Client: The site on this DUF86 domain-containing protein is mostly helical, with nonpolar side chains set among aspartates and arginines. How does a binder cover the greasy part while satisfying the charges around it?

The target is: MRKDDRIRIRHMLDAAKEAISFIKGKKRGDLDTDRMLVLSLVKSIEIMGEAASKVTKESRDNHLEVPWLNIIGMRNRLIHVYFDIDLDRVWDTITDDLPPVIAALEKIVQKEEKPSSLE

The starting minibinder, 81 residues long, is: PSRLMREEIRAVFDFLMRIPGVPEEDARAIADALKSGKLTIMIFAQAFVVALRGKLDEARLERVANGLADILSRYKQRARQ

Folding the sequences together gives this model.
Amino acid sequence: MRKDDRIRIRHMLDAAKEAISFIKGKKRGDLDTDRMLVLSLVKSIEIMGEAASKVTKESRDNHLEVPWLNIIGMRNRLIHVYFDIDLDRVWDTITDDLPPVIAALEKIVQKEEKPSSLE
Amino acid sequence: PSRLMREEIRAVFDFLMRIPGVPEEDARAIADALKSGKLTIMIFAQAFVVALRGKLDEARLERVANGLADILSRYKQRARQ
């Protein structure tokens, strides 16, 4: 895997974990009253999508367990409709969709950190 | 399957049939798979993006990925009332 792709995958993983940390101890209703929380979650999603869009097609095709196009499309939607944020979708994305994506990304990163690289 | 589930299956099928190059058999199979696999929208949608990779160009795969996610999200929210 190219160094740039590994860095982008690390960025995706870090942003996804940060989003999970932001909602720790929160409930759906908190999105109705905490604008800073909402904007922080949206920004984390945007960072994930941007990093995913810069991963090469070769690497994306080698890791089909990651929903690349959905992650990329999620970012692009948030940029174009930022002031009309679908809070139910934001909540569902973070709570339902991100955990399996995090698990997939962790496996990719763990392979990079194993001694098989002989570095 | 519930009435709302049948509506979702129909909406997914109709959506896929509007994308040029999606075989009807694949659209039917994808729509019917909703009966068993609605746990995570993105992973579920990704399985069908993978199934269509050899049949569609990248732009159409993006339409599939985003359109499935939108439809599934809307029906998930309707199921909550």

Consultant: It meets the site mainly through helices 3 and 4, and we can compare each variant with the working design, the best so far. All structures and binding effects here are predicted, and none is measured.

Client: The first round is Met42Phe, in helix 3. The methionine lies against target Pro67, Asn70, Met74 and Asp97, with a backbone hydrogen bond to Asp97.

Consultant: That is a large predicted gain, and it becomes the working design. Phenylalanine keeps those contacts and adds target Ile71 and Thr93, while binder Asn66 settles against target Arg77. A rigid ring probably fills this partly nonpolar patch better than a flexible chain.

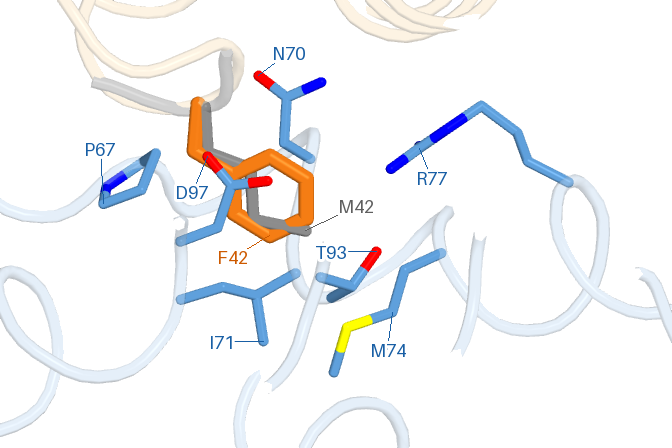
Met42Phe is shown with the old side chain gray, the new one orange, and target residues including Pro67, Ile71, Met74 and Thr93 blue. Dashes in these pictures mark polar contacts in a single prediction; the text goes by what most predictions agree on, which may be fewer bonds.

Client: What about Ile43Gln with Arg74Glu? The isoleucine, in helix 3, rests on target Pro100, and the arginine, in helix 4, grazes target Arg89.

Consultant: Computed binding goes up, and both changes stay. The glutamine only brushes Pro100, and the glutamate has no lasting partner. Removing a positive charge near Arg89 may help, but neither change can be credited alone.

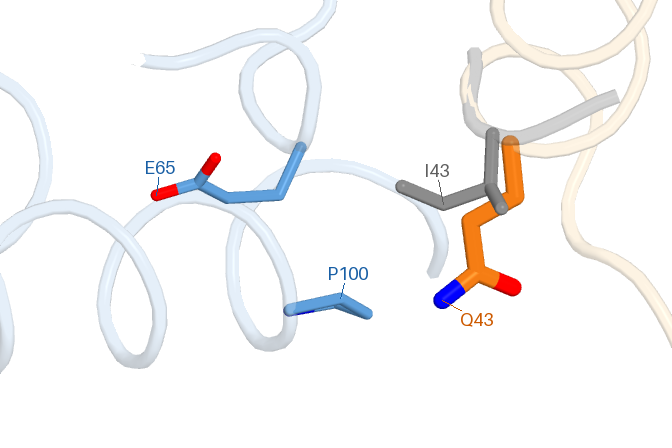
Ile43Gln is shown near target Glu65 and Pro100.

Client: Next come Phe42Trp and Glu62Pro. The phenylalanine occupies the patch around target Met74, and the glutamate, in helix 4, skims target Leu69.

Consultant: The pair is predicted to be neutral, so the working design stands. Tryptophan reaches target Ile71, Leu98 and Val101, proline leans on Leu69, and binder Glu58 gains a salt bridge to target Lys57. The added contacts bring no evident advantage.

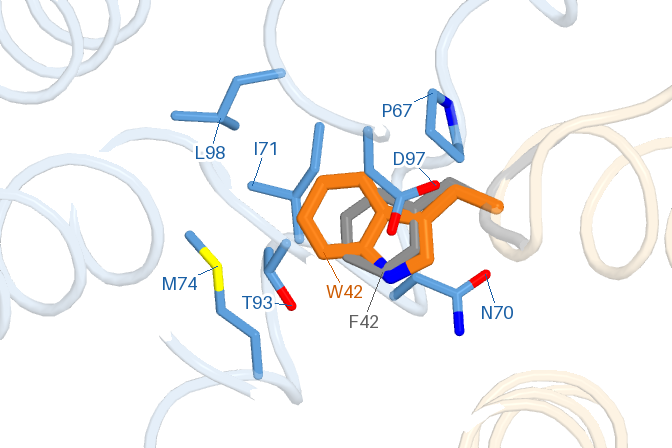
Phe42Trp is shown among target Pro67, Ile71, Met74 and Leu98.

Client: And Arg10Gln, in helix 1, where the arginine has no regular contact with the target?

Consultant: Computed binding stays about level, and the change is left out. Glutamine makes no steady contact either, as expected away from the interface.

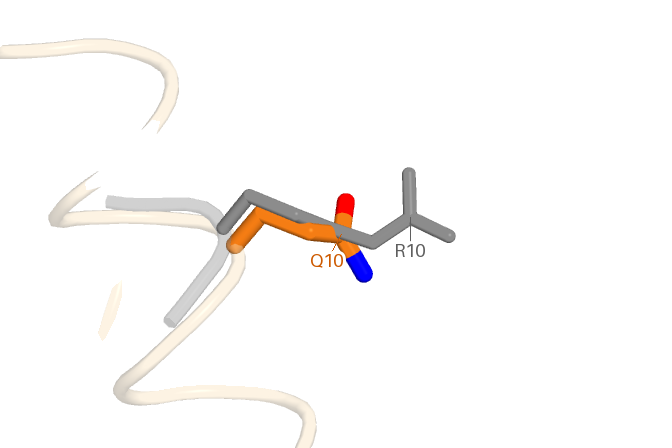
Arg10Gln is shown with no target residue close enough to draw.

Client: How do Ile41Ser and Asp70Ser fare? The isoleucine's backbone, in helix 3, hydrogen-bonds to target Asp97. The aspartate, in helix 4, forms salt bridges with target Arg77 and Arg89.

Consultant: The modelled interaction gets much weaker, and both are dropped. The backbone bond survives, but binder Ser70 offers only a hydrogen bond to Arg89, and binder Phe42 loses target Thr93. Losing the negative charge between two arginines is the likeliest cause, though the changes are not separated.

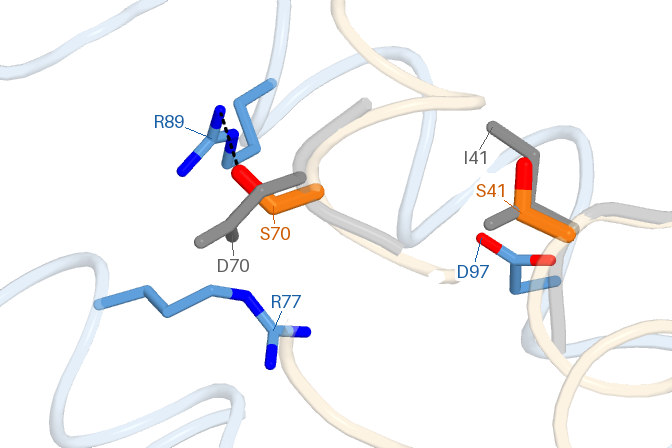
Asp70Ser and Ile41Ser are shown with target Arg77, Arg89 and Asp97.

Client: Consider Arg53Val with Asn66Trp. The arginine, in a loop, pairs with target Asp61 and lies on Leu64, near the target's like-charged Lys57. The asparagine, in helix 4, touches target Arg77.

Consultant: This variant comes out behind in the prediction and is set aside. Tryptophan spreads over target Asn70, Gly73, Met74 and Arg77 and hydrogen-bonds to the backbone of Leu69 and Asn70, but valine holds none of the arginine's contacts. That lost salt bridge and packing may outweigh the new surface.

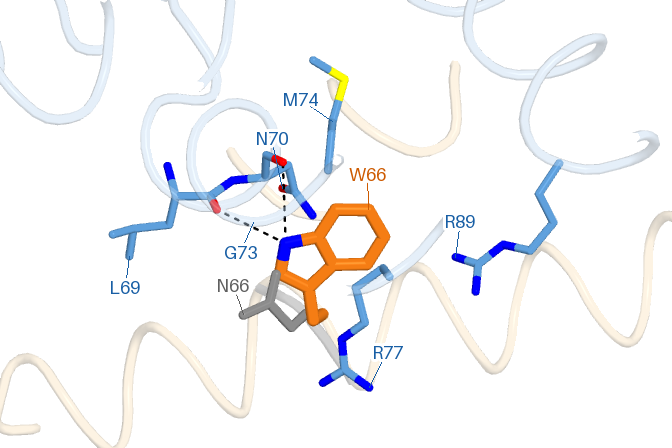
Asn66Trp is shown beside target Leu69, Asn70, Gly73, Met74 and Arg77.

Client: What of Ile41Lys and Gln77Tyr? The isoleucine has its backbone bond to target Asp97, and the glutamine, in helix 4, sits against target Asp88.

Consultant: There is no clear predicted gain or loss, and neither is kept. Lysine retains the backbone bond, adding a salt bridge to Asp97 and a hydrogen bond to target Thr93, while tyrosine stays on Asp88. The new polar bonds may only repay the cost of shedding water.

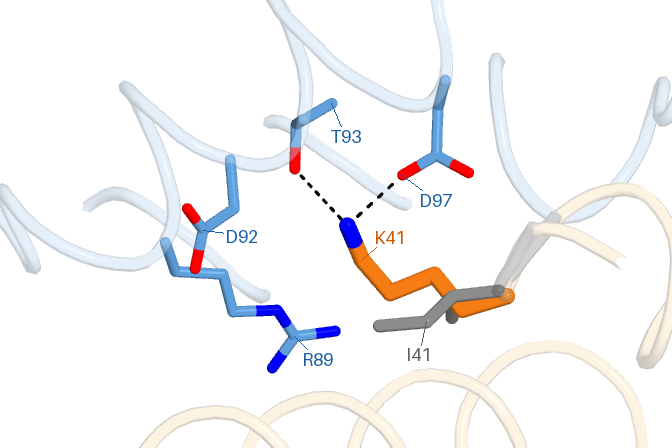
Ile41Lys is shown with target Arg89, Asp92, Thr93 and Asp97.

Client: The next round combines Ala45Leu in helix 3 with Ala69Trp in helix 4. Both alanines lightly touch target Asn70, and the second also grazes target Arg89.

Consultant: The predicted loss is large, so both alanines remain. Leucine presses on Asn70, and tryptophan meets target Asn70, Met74, Arg77, Leu78, Arg89 and Thr93. One or both may be too bulky where the helices approach the target closely.

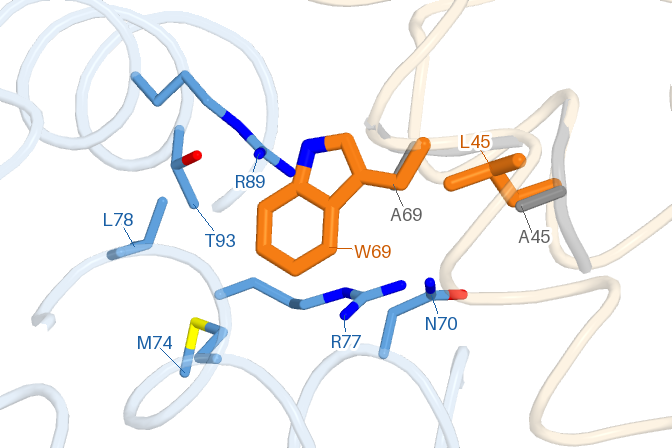
Ala69Trp and Ala45Leu are shown with target Asn70, Met74, Arg77 and Arg89.

Client: And Glu58Tyr? This helix 4 glutamate makes glancing contact with target Lys57, Arg60 and Leu69.

Consultant: Computed binding goes down sharply, and the glutamate stays. Tyrosine lies on Leu69 and binder Ala69 meets target Arg77, but binder Phe42 loses target Thr93, and binder Gln46 loses its bond to the target's Val66 backbone. An acid probably suits this basic corner, and the ring may shift the whole binder.

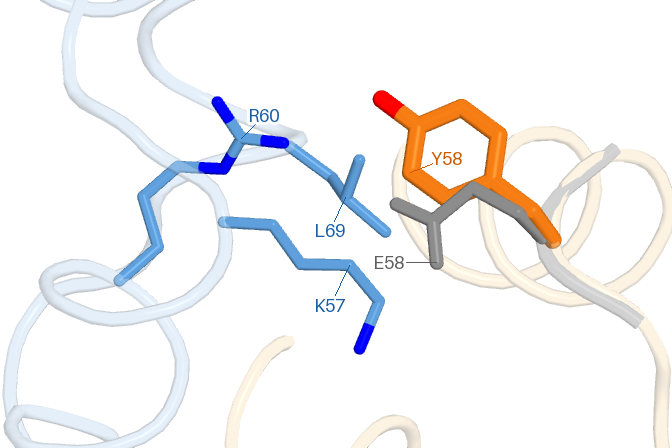
Glu58Tyr is shown near target Lys57, Arg60 and Leu69.

Client: What happens with Gln46Trp, in helix 3? The glutamine hydrogen-bonds to the backbone of target Leu64 and Val66 and nestles against Val66 and Pro67.

Consultant: It is predicted to be deleterious and is not adopted. Tryptophan keeps those bonds and extends the packing to target Leu64, Trp68 and Leu69, so the contacts do not explain the loss.

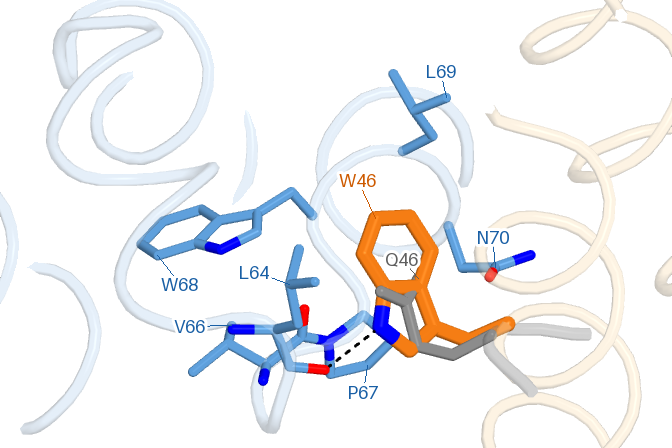
Gln46Trp is shown along target Leu64, Val66, Pro67, Trp68 and Leu69.

Client: How about Thr40Ser? This loop threonine hydrogen-bonds to target Asp97.

Consultant: The modelled interaction is essentially unchanged, and threonine stays. Serine makes the same bond and sits against Asp97, suggesting that the hydroxyl matters more than the methyl.

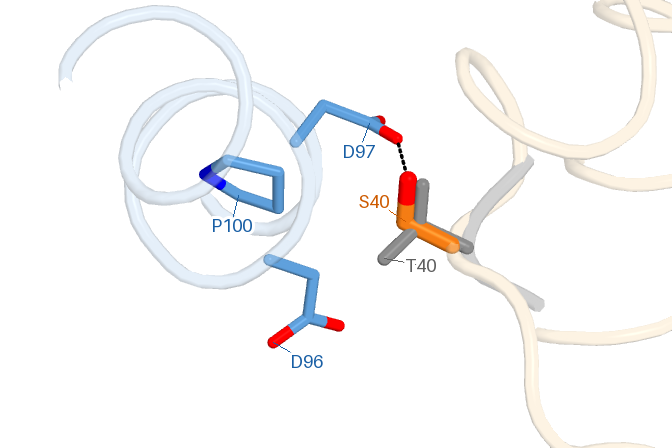
Thr40Ser is shown beside target Asp96, Asp97 and Pro100.

Client: Now take Phe42Val with Ala65Tyr. The ring covers target Pro67, Asn70, Met74, Thr93 and Asp97. The alanine, in helix 4, touches target Leu69, and its backbone bonds to Asn70.

Consultant: The pair comes out far behind in the prediction and is discarded. Its placement on the target is too uncertain to describe contacts. Valine may underfill the patch, or tyrosine may crowd a tight spot, but both ideas are conjecture.

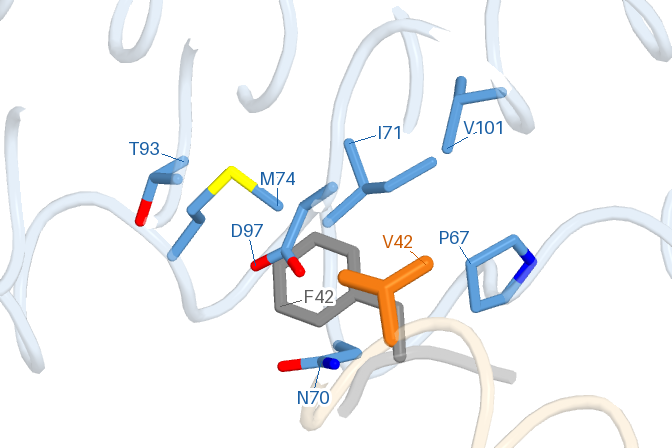
Phe42Val is shown with target Pro67, Asn70, Met74, Thr93 and Asp97.

Client: What about Glu62Ala and Ser73His, both in helix 4? The glutamate skims target Leu69, and the serine touches and hydrogen-bonds to target Arg89.

Consultant: Together they are predicted to be neutral, leaving the working design as it is. Alanine rests on Leu69, and histidine lies against Arg89 without the hydrogen bond. Both effects may be small, or they may cancel.

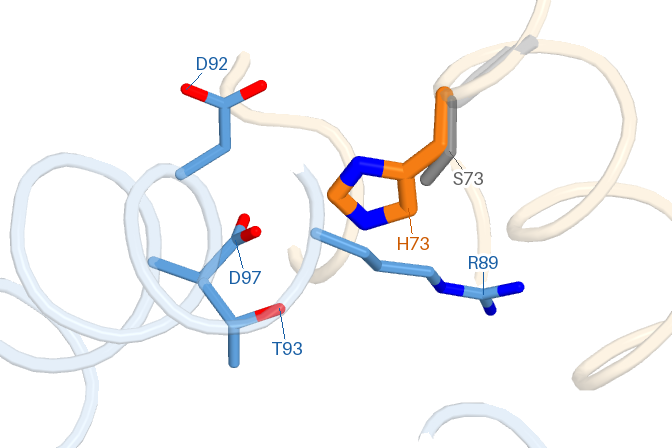
Ser73His is shown near target Arg89, Asp92, Thr93 and Asp97.

Client: And Phe48Ala, in helix 3? The phenylalanine has no lasting contact with the target.

Consultant: The modelled interaction gets stronger, and the change joins the working design. Alanine has no steady contact either, so the interface offers no explanation. An effect on how the binder's own helices settle is possible.

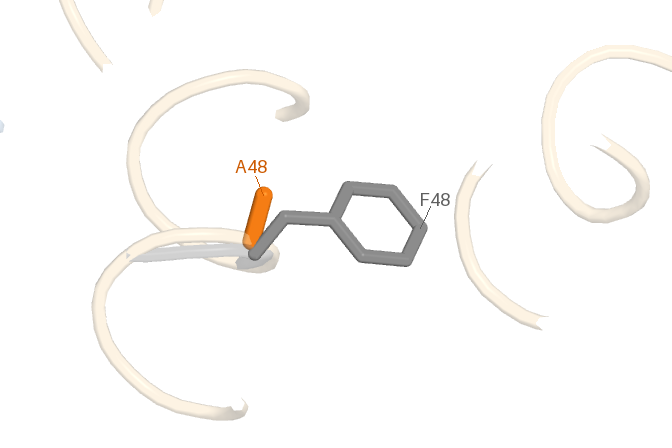
Phe48Ala is shown with no target residue near enough to include.

Client: What does Phe42Trp do alone? The phenylalanine still lies on target Pro67, Asn70, Met74, Thr93 and Asp97.

Consultant: It comes out about even in the prediction, so phenylalanine stays. Tryptophan again adds target Ile71, Leu98 and Val101. The patch seems to accept either ring without rewarding the larger one.

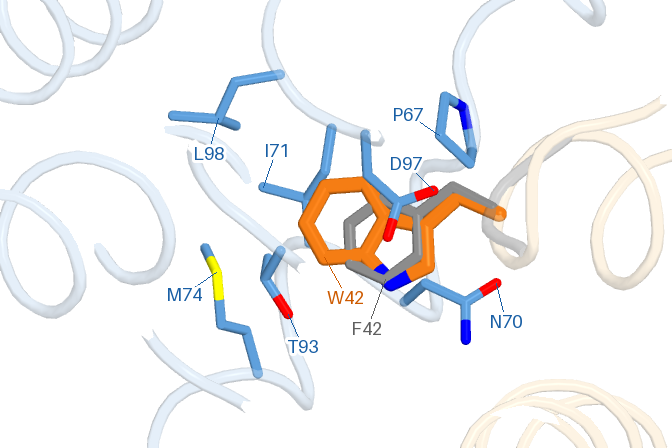
Phe42Trp is shown amid target Asn70, Ile71, Met74 and Leu98.

Client: And Ala45Leu alone, where the alanine just reaches target Asn70?

Consultant: That brings a large predicted loss and is rejected. Leucine presses on Asn70, while binder Glu58 loses its salt bridge to target Arg60 and binder Ala65 loses its hold on target Leu69 and Asn70. The bulk probably wedges helix 4 away. This change could account for the earlier loss alongside Ala69Trp, whose own effect remains unknown.

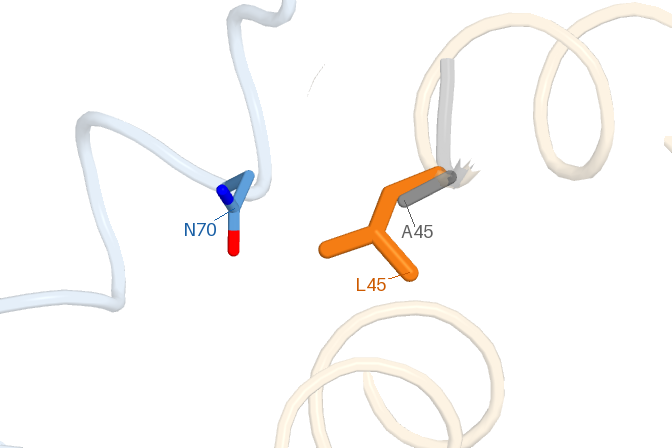
Ala45Leu is shown next to target Asn70.

Client: Which design ranks highest overall?

Consultant: The one carrying Met42Phe, Ile43Gln, Phe48Ala and Arg74Glu. It comes out far ahead of the start in the prediction, with a confidently modelled interface.

Its sequence is: PSRLMREEIRAVFDFLMRIPGVPEEDARAIADALKSGKLTIFQFAQAAVVALRGKLDEARLERVANGLADILSEYKQRARQ

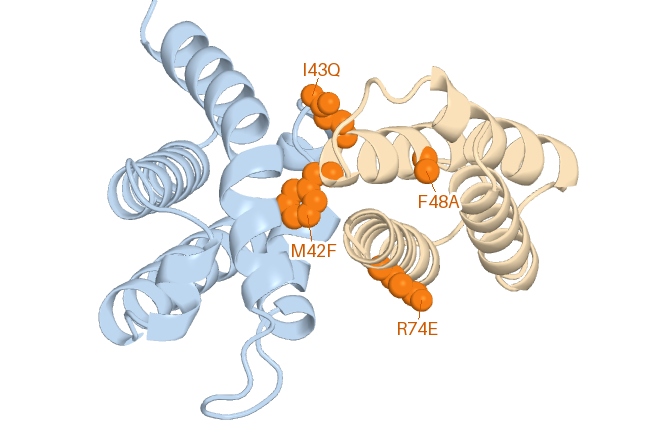
The whole final complex is shown with the target pale blue, the binder pale orange, and side chains that differ from the start as orange spheres.

Client: So what does this target want from a binder?

Consultant: The predictions favor an aromatic ring at binder position 42, over target Pro67, Met74 and Thr93, and phenylalanine is enough. Nearby, they favor a small residue at 45 and glutamine over tryptophan at 46, bonding to the target's loop backbone. A hydroxyl at binder position 40 and the backbone at 41 hold target Asp97.

Around that center, they appear to favor complementary charges: binder Asp70 between target Arg77 and Arg89, binder Glu58 near target Arg60, and binder Arg53 against target Asp61, though the evidence for 53 and 70 comes from paired changes. Binder Ala48 and the combination of Gln43 and Glu74 are also favored, for less clear reasons.

They argue against stripping those salt bridges and against bulk at binder position 45, and possibly 65. A larger side chain that touches more of this target often brings no predicted gain.